# Reshaping a minibinder against thioredoxin

Our target is thioredoxin from Flavobacteriales: MIIDRIKENKPILINFYTSTCNICAVLNISLDKVKEEFNNQLDIEKINVDDDKVNTIHFDATFQIMGVPTLMLFQNNQLTWKYSGVLFPEDLIKQLKKYIK

Our starting design is a minibinder of 78 residues: SHLNAMREAAKGFAGMPPEEAARIIISNPEKFGLSDEDAEALAVYLITAEIVAERKQAGKPLDISEIEKEYLRRLNNQ

Backbone model:
């Protein structure tokens, strides 16, 4: 599933969210702009922490999800960046450009 | 949140080897007031926390795919 996709070389950004999280919707706007900016250089995935409990716990027990929303960037099967909260599009793109060339 | 509930539930098994606790929980979810999914999630938490602690102590990177495979191996006790 998503853990198997992390083993691939292509960078993957995972958004951990809930349906009842109002600020998670704001982050989706930023992620839409990230998708436009990085196109095929980055996969963007979403995990609803209430619906996909087992996968969520694998990530939480390993890397600690300190709340929602939380973003985790994986590159070459390693967590290279983690952020809990909302970043507006300009700031999120700026952060990701440090890791994705 | 579900994540906080899982952390609190895990404290109840701190005195037991995590693989043993995980197998008891998965085999008897109703005994602990858990759905099958919640029992599996708790088992993941218990065993994975031990794997992570061991890897950190050994100075090893946290490779989530390898950790997931090791979780399955320990759960099945091969």

The site centres on a target helix running from Lys53 to Phe63, with nearby loops and the helical residues Ile3, Ile6 and Lys7. The binder meets it with helices 1, 3 and 4 and the loop before helix 4. Every structure and effect here is a model's prediction, unconfirmed by experiment. We compare each mutant with the incumbent, the best design so far.

## 1. Glu37Asp + Ala41Ile + Val52Ile

With Glu37Asp + Ala41Ile + Val52Ile, all in helix 3, the design is far less likely to bind, by the model. The original residues touch the target's Lys53, Ile57 and Thr62, respectively. The mutant cannot be placed reliably, so we have no new contacts to read. Crowding at position 41 is plausible, but we cannot separate the mutations.

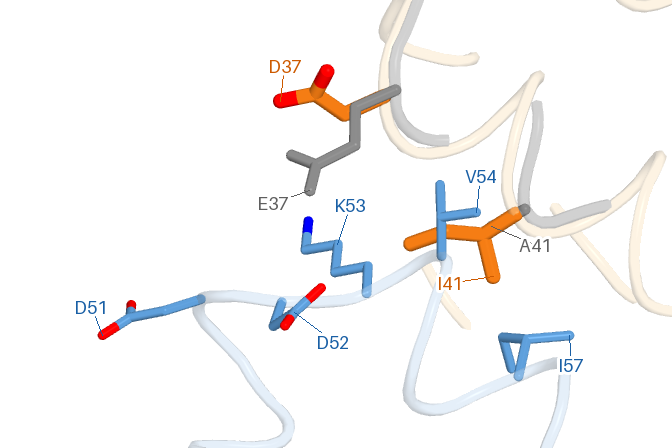
Ala41Ile and Glu37Asp overlaid on the earlier pose near target Lys53, Val54 and Ile57, with old side chains gray, new ones orange and target residues blue. In every panel, a dashed line is a polar contact in that particular model; only those that persist from model to model count as bonds in the text.

## 2. Val52Leu + Leu62Glu

Val52Leu + Leu62Glu is predicted to impair binding. Position 52 still rests on target Thr62. In the binder's loop, however, Leu62 lies against target Phe63, whereas glutamate only grazes that ring and Thr62. Trading a hydrophobic contact for a charge may be the cost, although contacts also shift elsewhere, and the binder's Arg7 and Glu37 lose their hydrogen bonds to the target backbone.

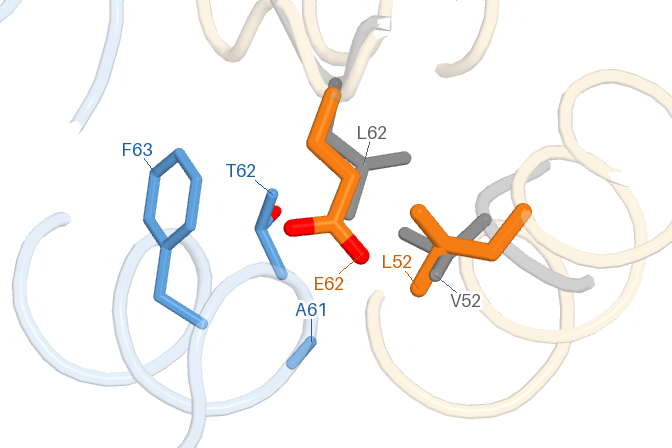
Val52Leu and Leu62Glu beside target Ala61, Thr62 and Phe63.

## 3. Glu40Arg + Thr48Arg

Glu40Arg + Thr48Arg gives a large predicted loss. In the incumbent, these helix 3 residues sit against the target's Val54 and Ala61. Two long, positive side chains may fit poorly against such small nonpolar partners, but the model offers no dependable arrangement in which to check.

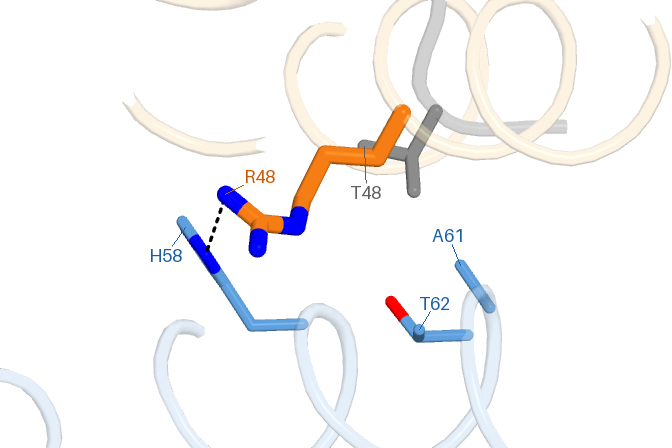
Thr48Arg with target His58, Ala61 and Thr62.

## 4. Leu3Lys + Glu37Lys + Glu68Gln

The mutant Leu3Lys + Glu37Lys + Glu68Gln is predicted to bind much more weakly. In helix 1, Leu3 touches target Asp60 and Ile65, while lysine finds no lasting partner. Lys37 gives up the hydrogen bond to the backbone of target Lys53, perhaps repelled by that residue's charge. Gln68 stays against target His58, but the binder's Arg7 loses both its salt bridge to Asp60 and its hydrogen bond to the Ile65 backbone.

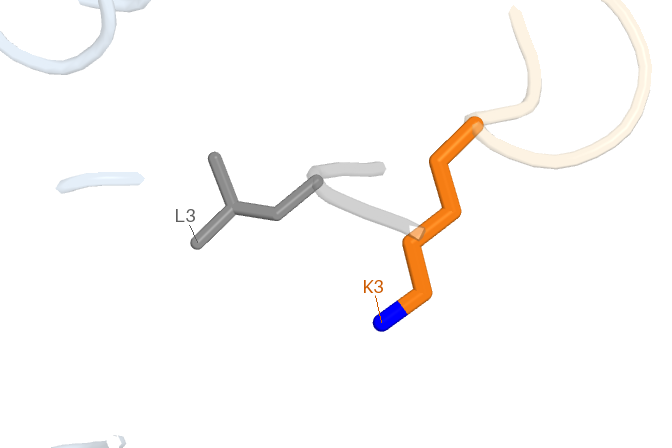
Leu3Lys, with the old binder overlaid on the new pose and no target residue near enough to draw.

## 5. Met6Glu + Glu37Asn + Tyr71Ile

Met6Glu + Glu37Asn + Tyr71Ile is predicted to impair binding severely. All three contacting helices change at once, where they meet the target's Ile57, Lys53 and His58. Putting a charge against nonpolar Ile57 could be costly, though without a trustworthy pose that remains a guess.

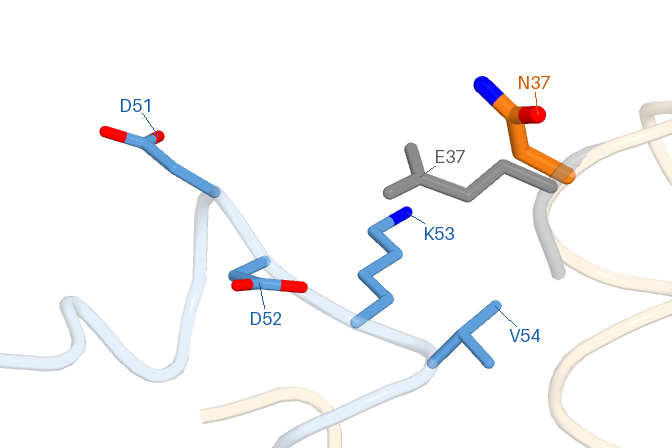
Glu37Asn near target Asp51, Asp52, Lys53 and Val54.

## 6. Ala49Lys

Ala49Lys is predicted to improve binding. Alanine at this helix 3 position makes no consistent contact, while lysine reaches target Ala61. Remember that lysine carries its charge on a long hydrocarbon stem, so the benefit probably comes from added packing. This mutant replaces the starting design as the incumbent.

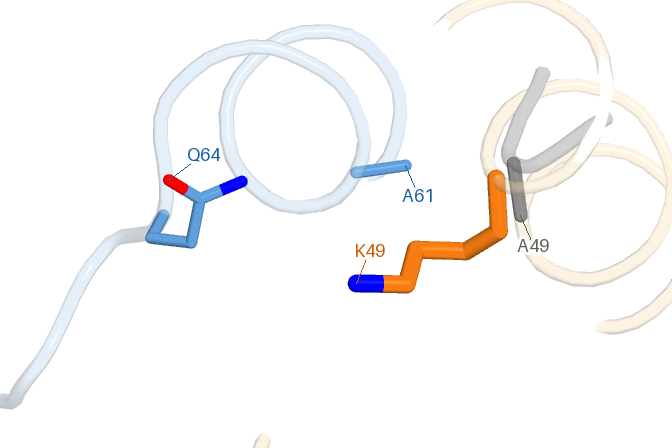
Ala49Lys beside target Ala61 and Gln64.

## 7. Leu3Ile + Glu68Ala

Leu3Ile + Glu68Ala brings a predicted gain. The binder's new isoleucine keeps the contact with target Ile65 and exchanges Asp60 for Thr56, arguably a better neighbour for a hydrophobic group. In helix 4, alanine retains little of glutamate's contact with target His58, but it removes a charge that lies near target Asp4 in the starting design. Either mutation could be responsible, and we carry both forward.

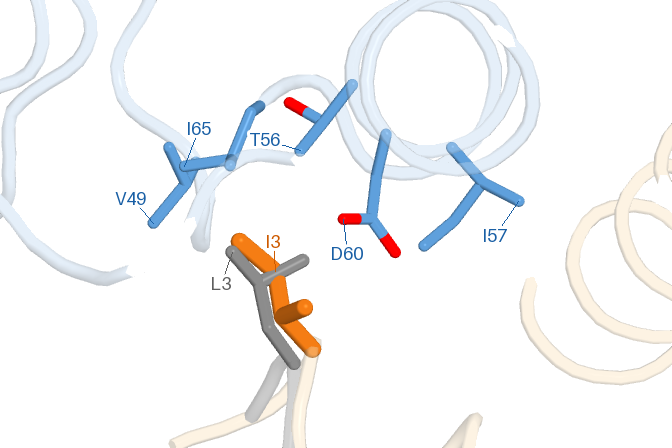
Leu3Ile among target Thr56, Asp60 and Ile65.

## 8. Glu37Tyr + Val52Leu + Tyr71Val

Glu37Tyr + Val52Leu + Tyr71Val leaves the design far less likely to bind, by the model. The incumbent uses these positions to meet target Lys53, Thr62 and His58, and the mutant's placement is uncertain. Because mutant 2 still docks with Leu52, suspicion leans toward positions 37 and 71.

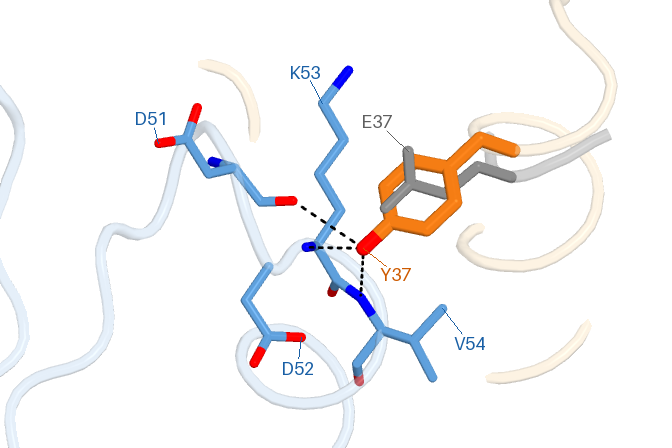
Glu37Tyr near target Asp51, Asp52, Lys53 and Val54.

## 9. Ile64Thr

Ile64Thr produces a large predicted loss. From helix 4, Ile64 nestles among the target's Ile3, Ile6, His58, Phe59 and Phe63. Threonine, smaller and polar, keeps only Phe63. Here we can assign the effect to one mutation, and the likely lesson is that this largely hydrophobic pocket needs filling.

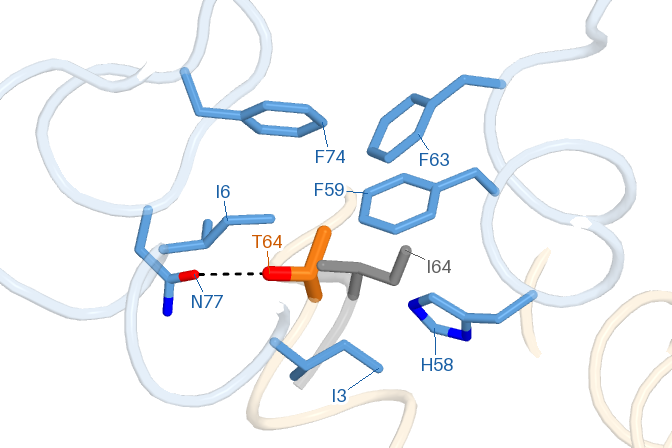
Ile64Thr among target Ile3, Ile6, His58, Phe59 and Phe63.

## 10. His2Ile + Asp63Glu + Lys69Glu

With His2Ile + Asp63Glu + Lys69Glu, the design is predicted to bind more tightly. In helix 1, His2 touches only target Lys53, and isoleucine adds the nonpolar Val49 and Ile57. In the loop, Asp63 hydrogen bonds to target Asn77, while the longer glutamate leans on Asn77 and bonds to Gln78. In helix 4, Glu69 only brushes target Lys7, but it removes a positive charge from beside that lysine. Each could help, and all three join the incumbent.

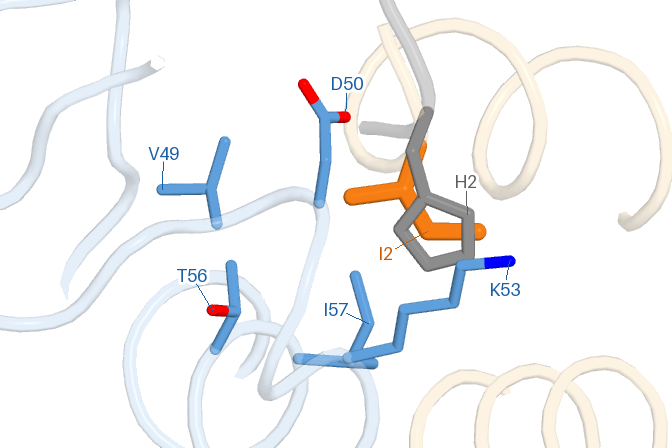
His2Ile with target Val49, Lys53 and Ile57.

## 11. Thr48Asn + Pro61His

Thr48Asn + Pro61His is a predicted loss. Asn48 gains a hydrogen bond to target His58, but neither it nor the binder's Lys49 now rests on target Ala61. Loop position 61 skims target Gln78 before and after. The new bond may not repay the lost packing, or removing proline may loosen the loop.

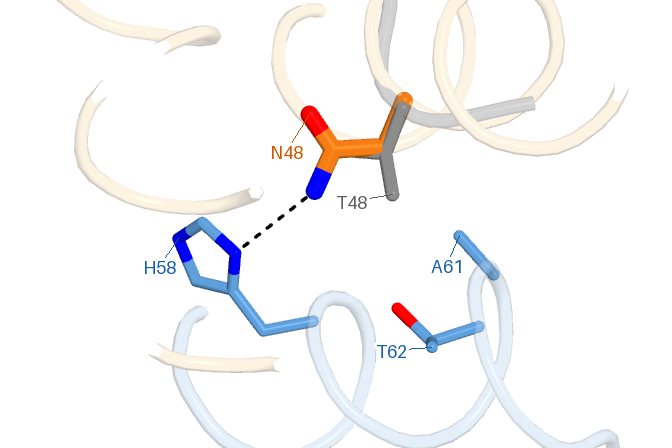
Thr48Asn beside target His58, Ala61 and Thr62.

## 12. Lys49Arg + Ser65Asn + Glu69Asn

Lys49Arg + Ser65Asn + Glu69Asn leaves predicted binding about the same. Asn65 keeps serine's contact with target Lys7 and adds a hydrogen bond to target Asn77. Meanwhile, Arg49 makes less contact with target Ala61, and position 69 loses its faint touch on Lys7. Small effects may cancel, and the incumbent stays.

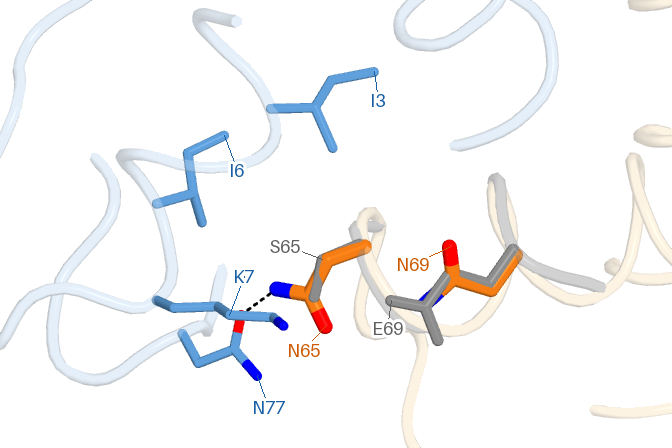
Ser65Asn and Glu69Asn near target Ile3, Ile6, Lys7 and Asn77.

## 13. Arg7Gly

Arg7Gly makes little difference to predicted binding. Helix 1 loses its salt bridge to target Asp60 and its hydrogen bond to the backbone of target Ile65. A salt bridge appears between the binder's Glu69 and target Lys7, but the contacts alone do not settle why the loss is tolerated. We keep arginine.

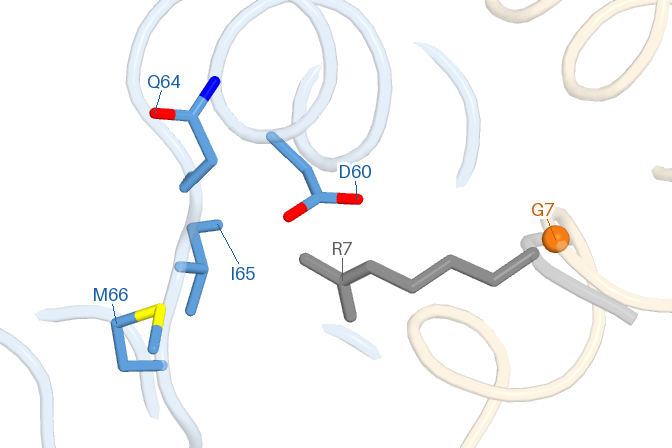
Arg7Gly with target Asp60, Gln64, Ile65 and Met66.

## 14. Arg7Lys

With Arg7Lys, the design is about as likely to bind as the incumbent, by the model. Lysine preserves neither of arginine's interactions, and this time nothing new appears elsewhere. Together with glycine, it suggests that those bonds add little overall, perhaps because water competes for them. The incumbent is unchanged.

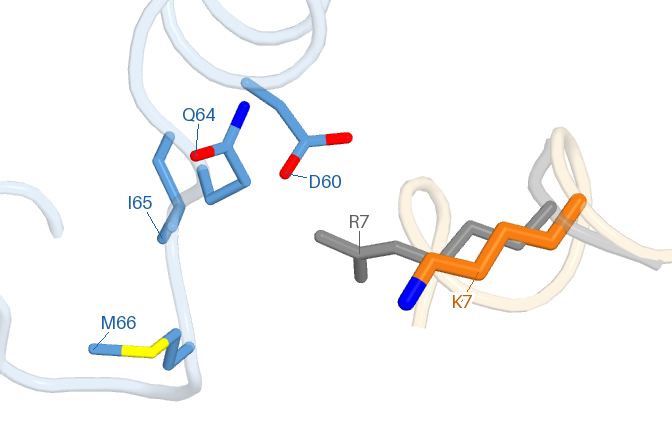
Arg7Lys with target Asp60, Gln64, Ile65 and Met66.

## 15. Thr48Ile + Lys49Leu

Thr48Ile + Lys49Leu is predicted to impair binding greatly. Both positions still touch target Ala61, and Ile48 adds His58, so the local contacts do not explain the result. Farther away, the binder's Met6 and Glu40 leave target Ile57 and Val54, and Glu37 trades its backbone hydrogen bond at target Lys53 for a salt bridge. The new pair may shift how the binder sits.

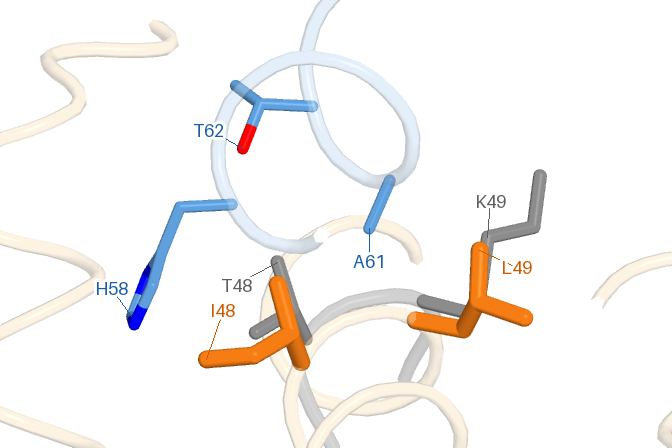
Thr48Ile and Lys49Leu beside target His58, Ala61 and Thr62.

## 16. Ala41Val + Val52His

The mutant Ala41Val + Val52His is predicted to bind far more weakly. Val41 adds target Val54 to alanine's partners, Lys53 and Ile57. His52 stays on target Thr62 and gains a hydrogen bond to its backbone. Yet the binder's Glu37 loses hold of Lys53, and Ala68 parts from target Ile3. Extra bulk at position 41 could wedge the helices apart, which would also fit mutant 1, although position 52 changes in both.

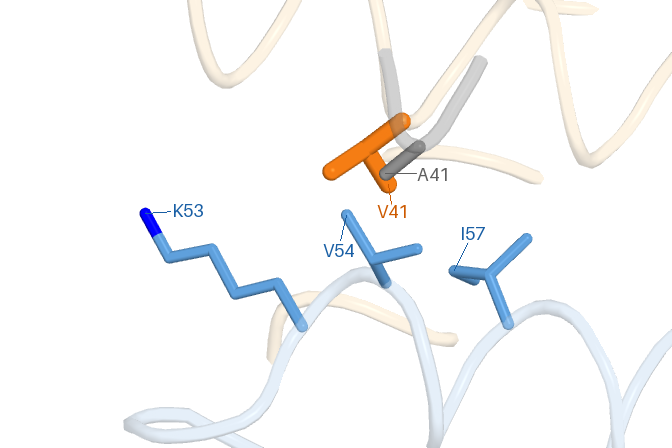
Ala41Val against target Lys53, Val54 and Ile57.

## What this target wants from a binder

The best design is mutant 10, which carries His2Ile + Leu3Ile + Ala49Lys + Asp63Glu + Glu68Ala + Lys69Glu. It is predicted to bind far more tightly than the starting design, and its interface is modelled with confidence.

Here is its sequence: SIINAMREAAKGFAGMPPEEAARIIISNPEKFGLSDEDAEALAVYLITKEIVAERKQAGKPLEISEIAEEYLRRLNNQ

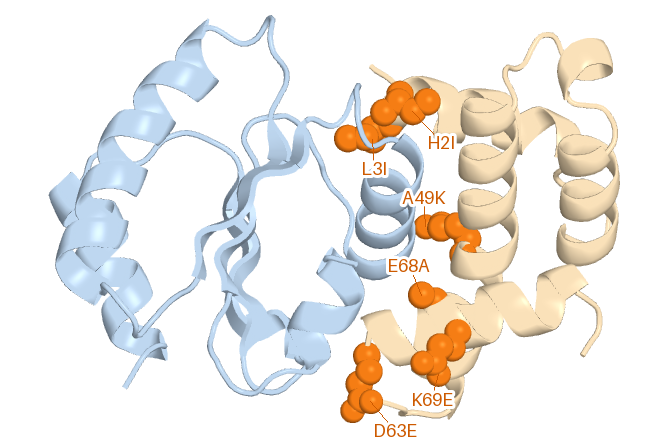
The final complex, with the target pale blue, the binder pale orange and side chains that differ from the start as orange spheres.

The predictions favor a substantial hydrophobic side chain at binder position 64, where isoleucine fills the pocket around target Phe59 and Phe63. They also favor a side chain at 49 that reaches target Ala61, as lysine does. These two lessons rest on single mutations.

The other preferences come from combined mutations and are less certain. In helix 1, the predictions favor isoleucines at 2 and 3, against target Val49, Ile57 and Ile65. Along helix 3, they favor Glu37 bonded to the backbone of target Lys53, a small alanine at 41, and compact Thr48 and Val52. Further along the binder, they favor Leu62 on target Phe63, Glu63 reaching target Gln78, alanine at 68, and Tyr71 on target His58.

The model's results argue against making position 64 smaller and polar and, more tentatively, against crowding helix 3, charging hydrophobic contacts, or placing positive residues near the target's Lys7 and Lys53. Binder position 7, despite its salt bridge, tolerates both replacements tried. Overall, the predictions favor added contacts that leave the binder's fit along the target helix intact.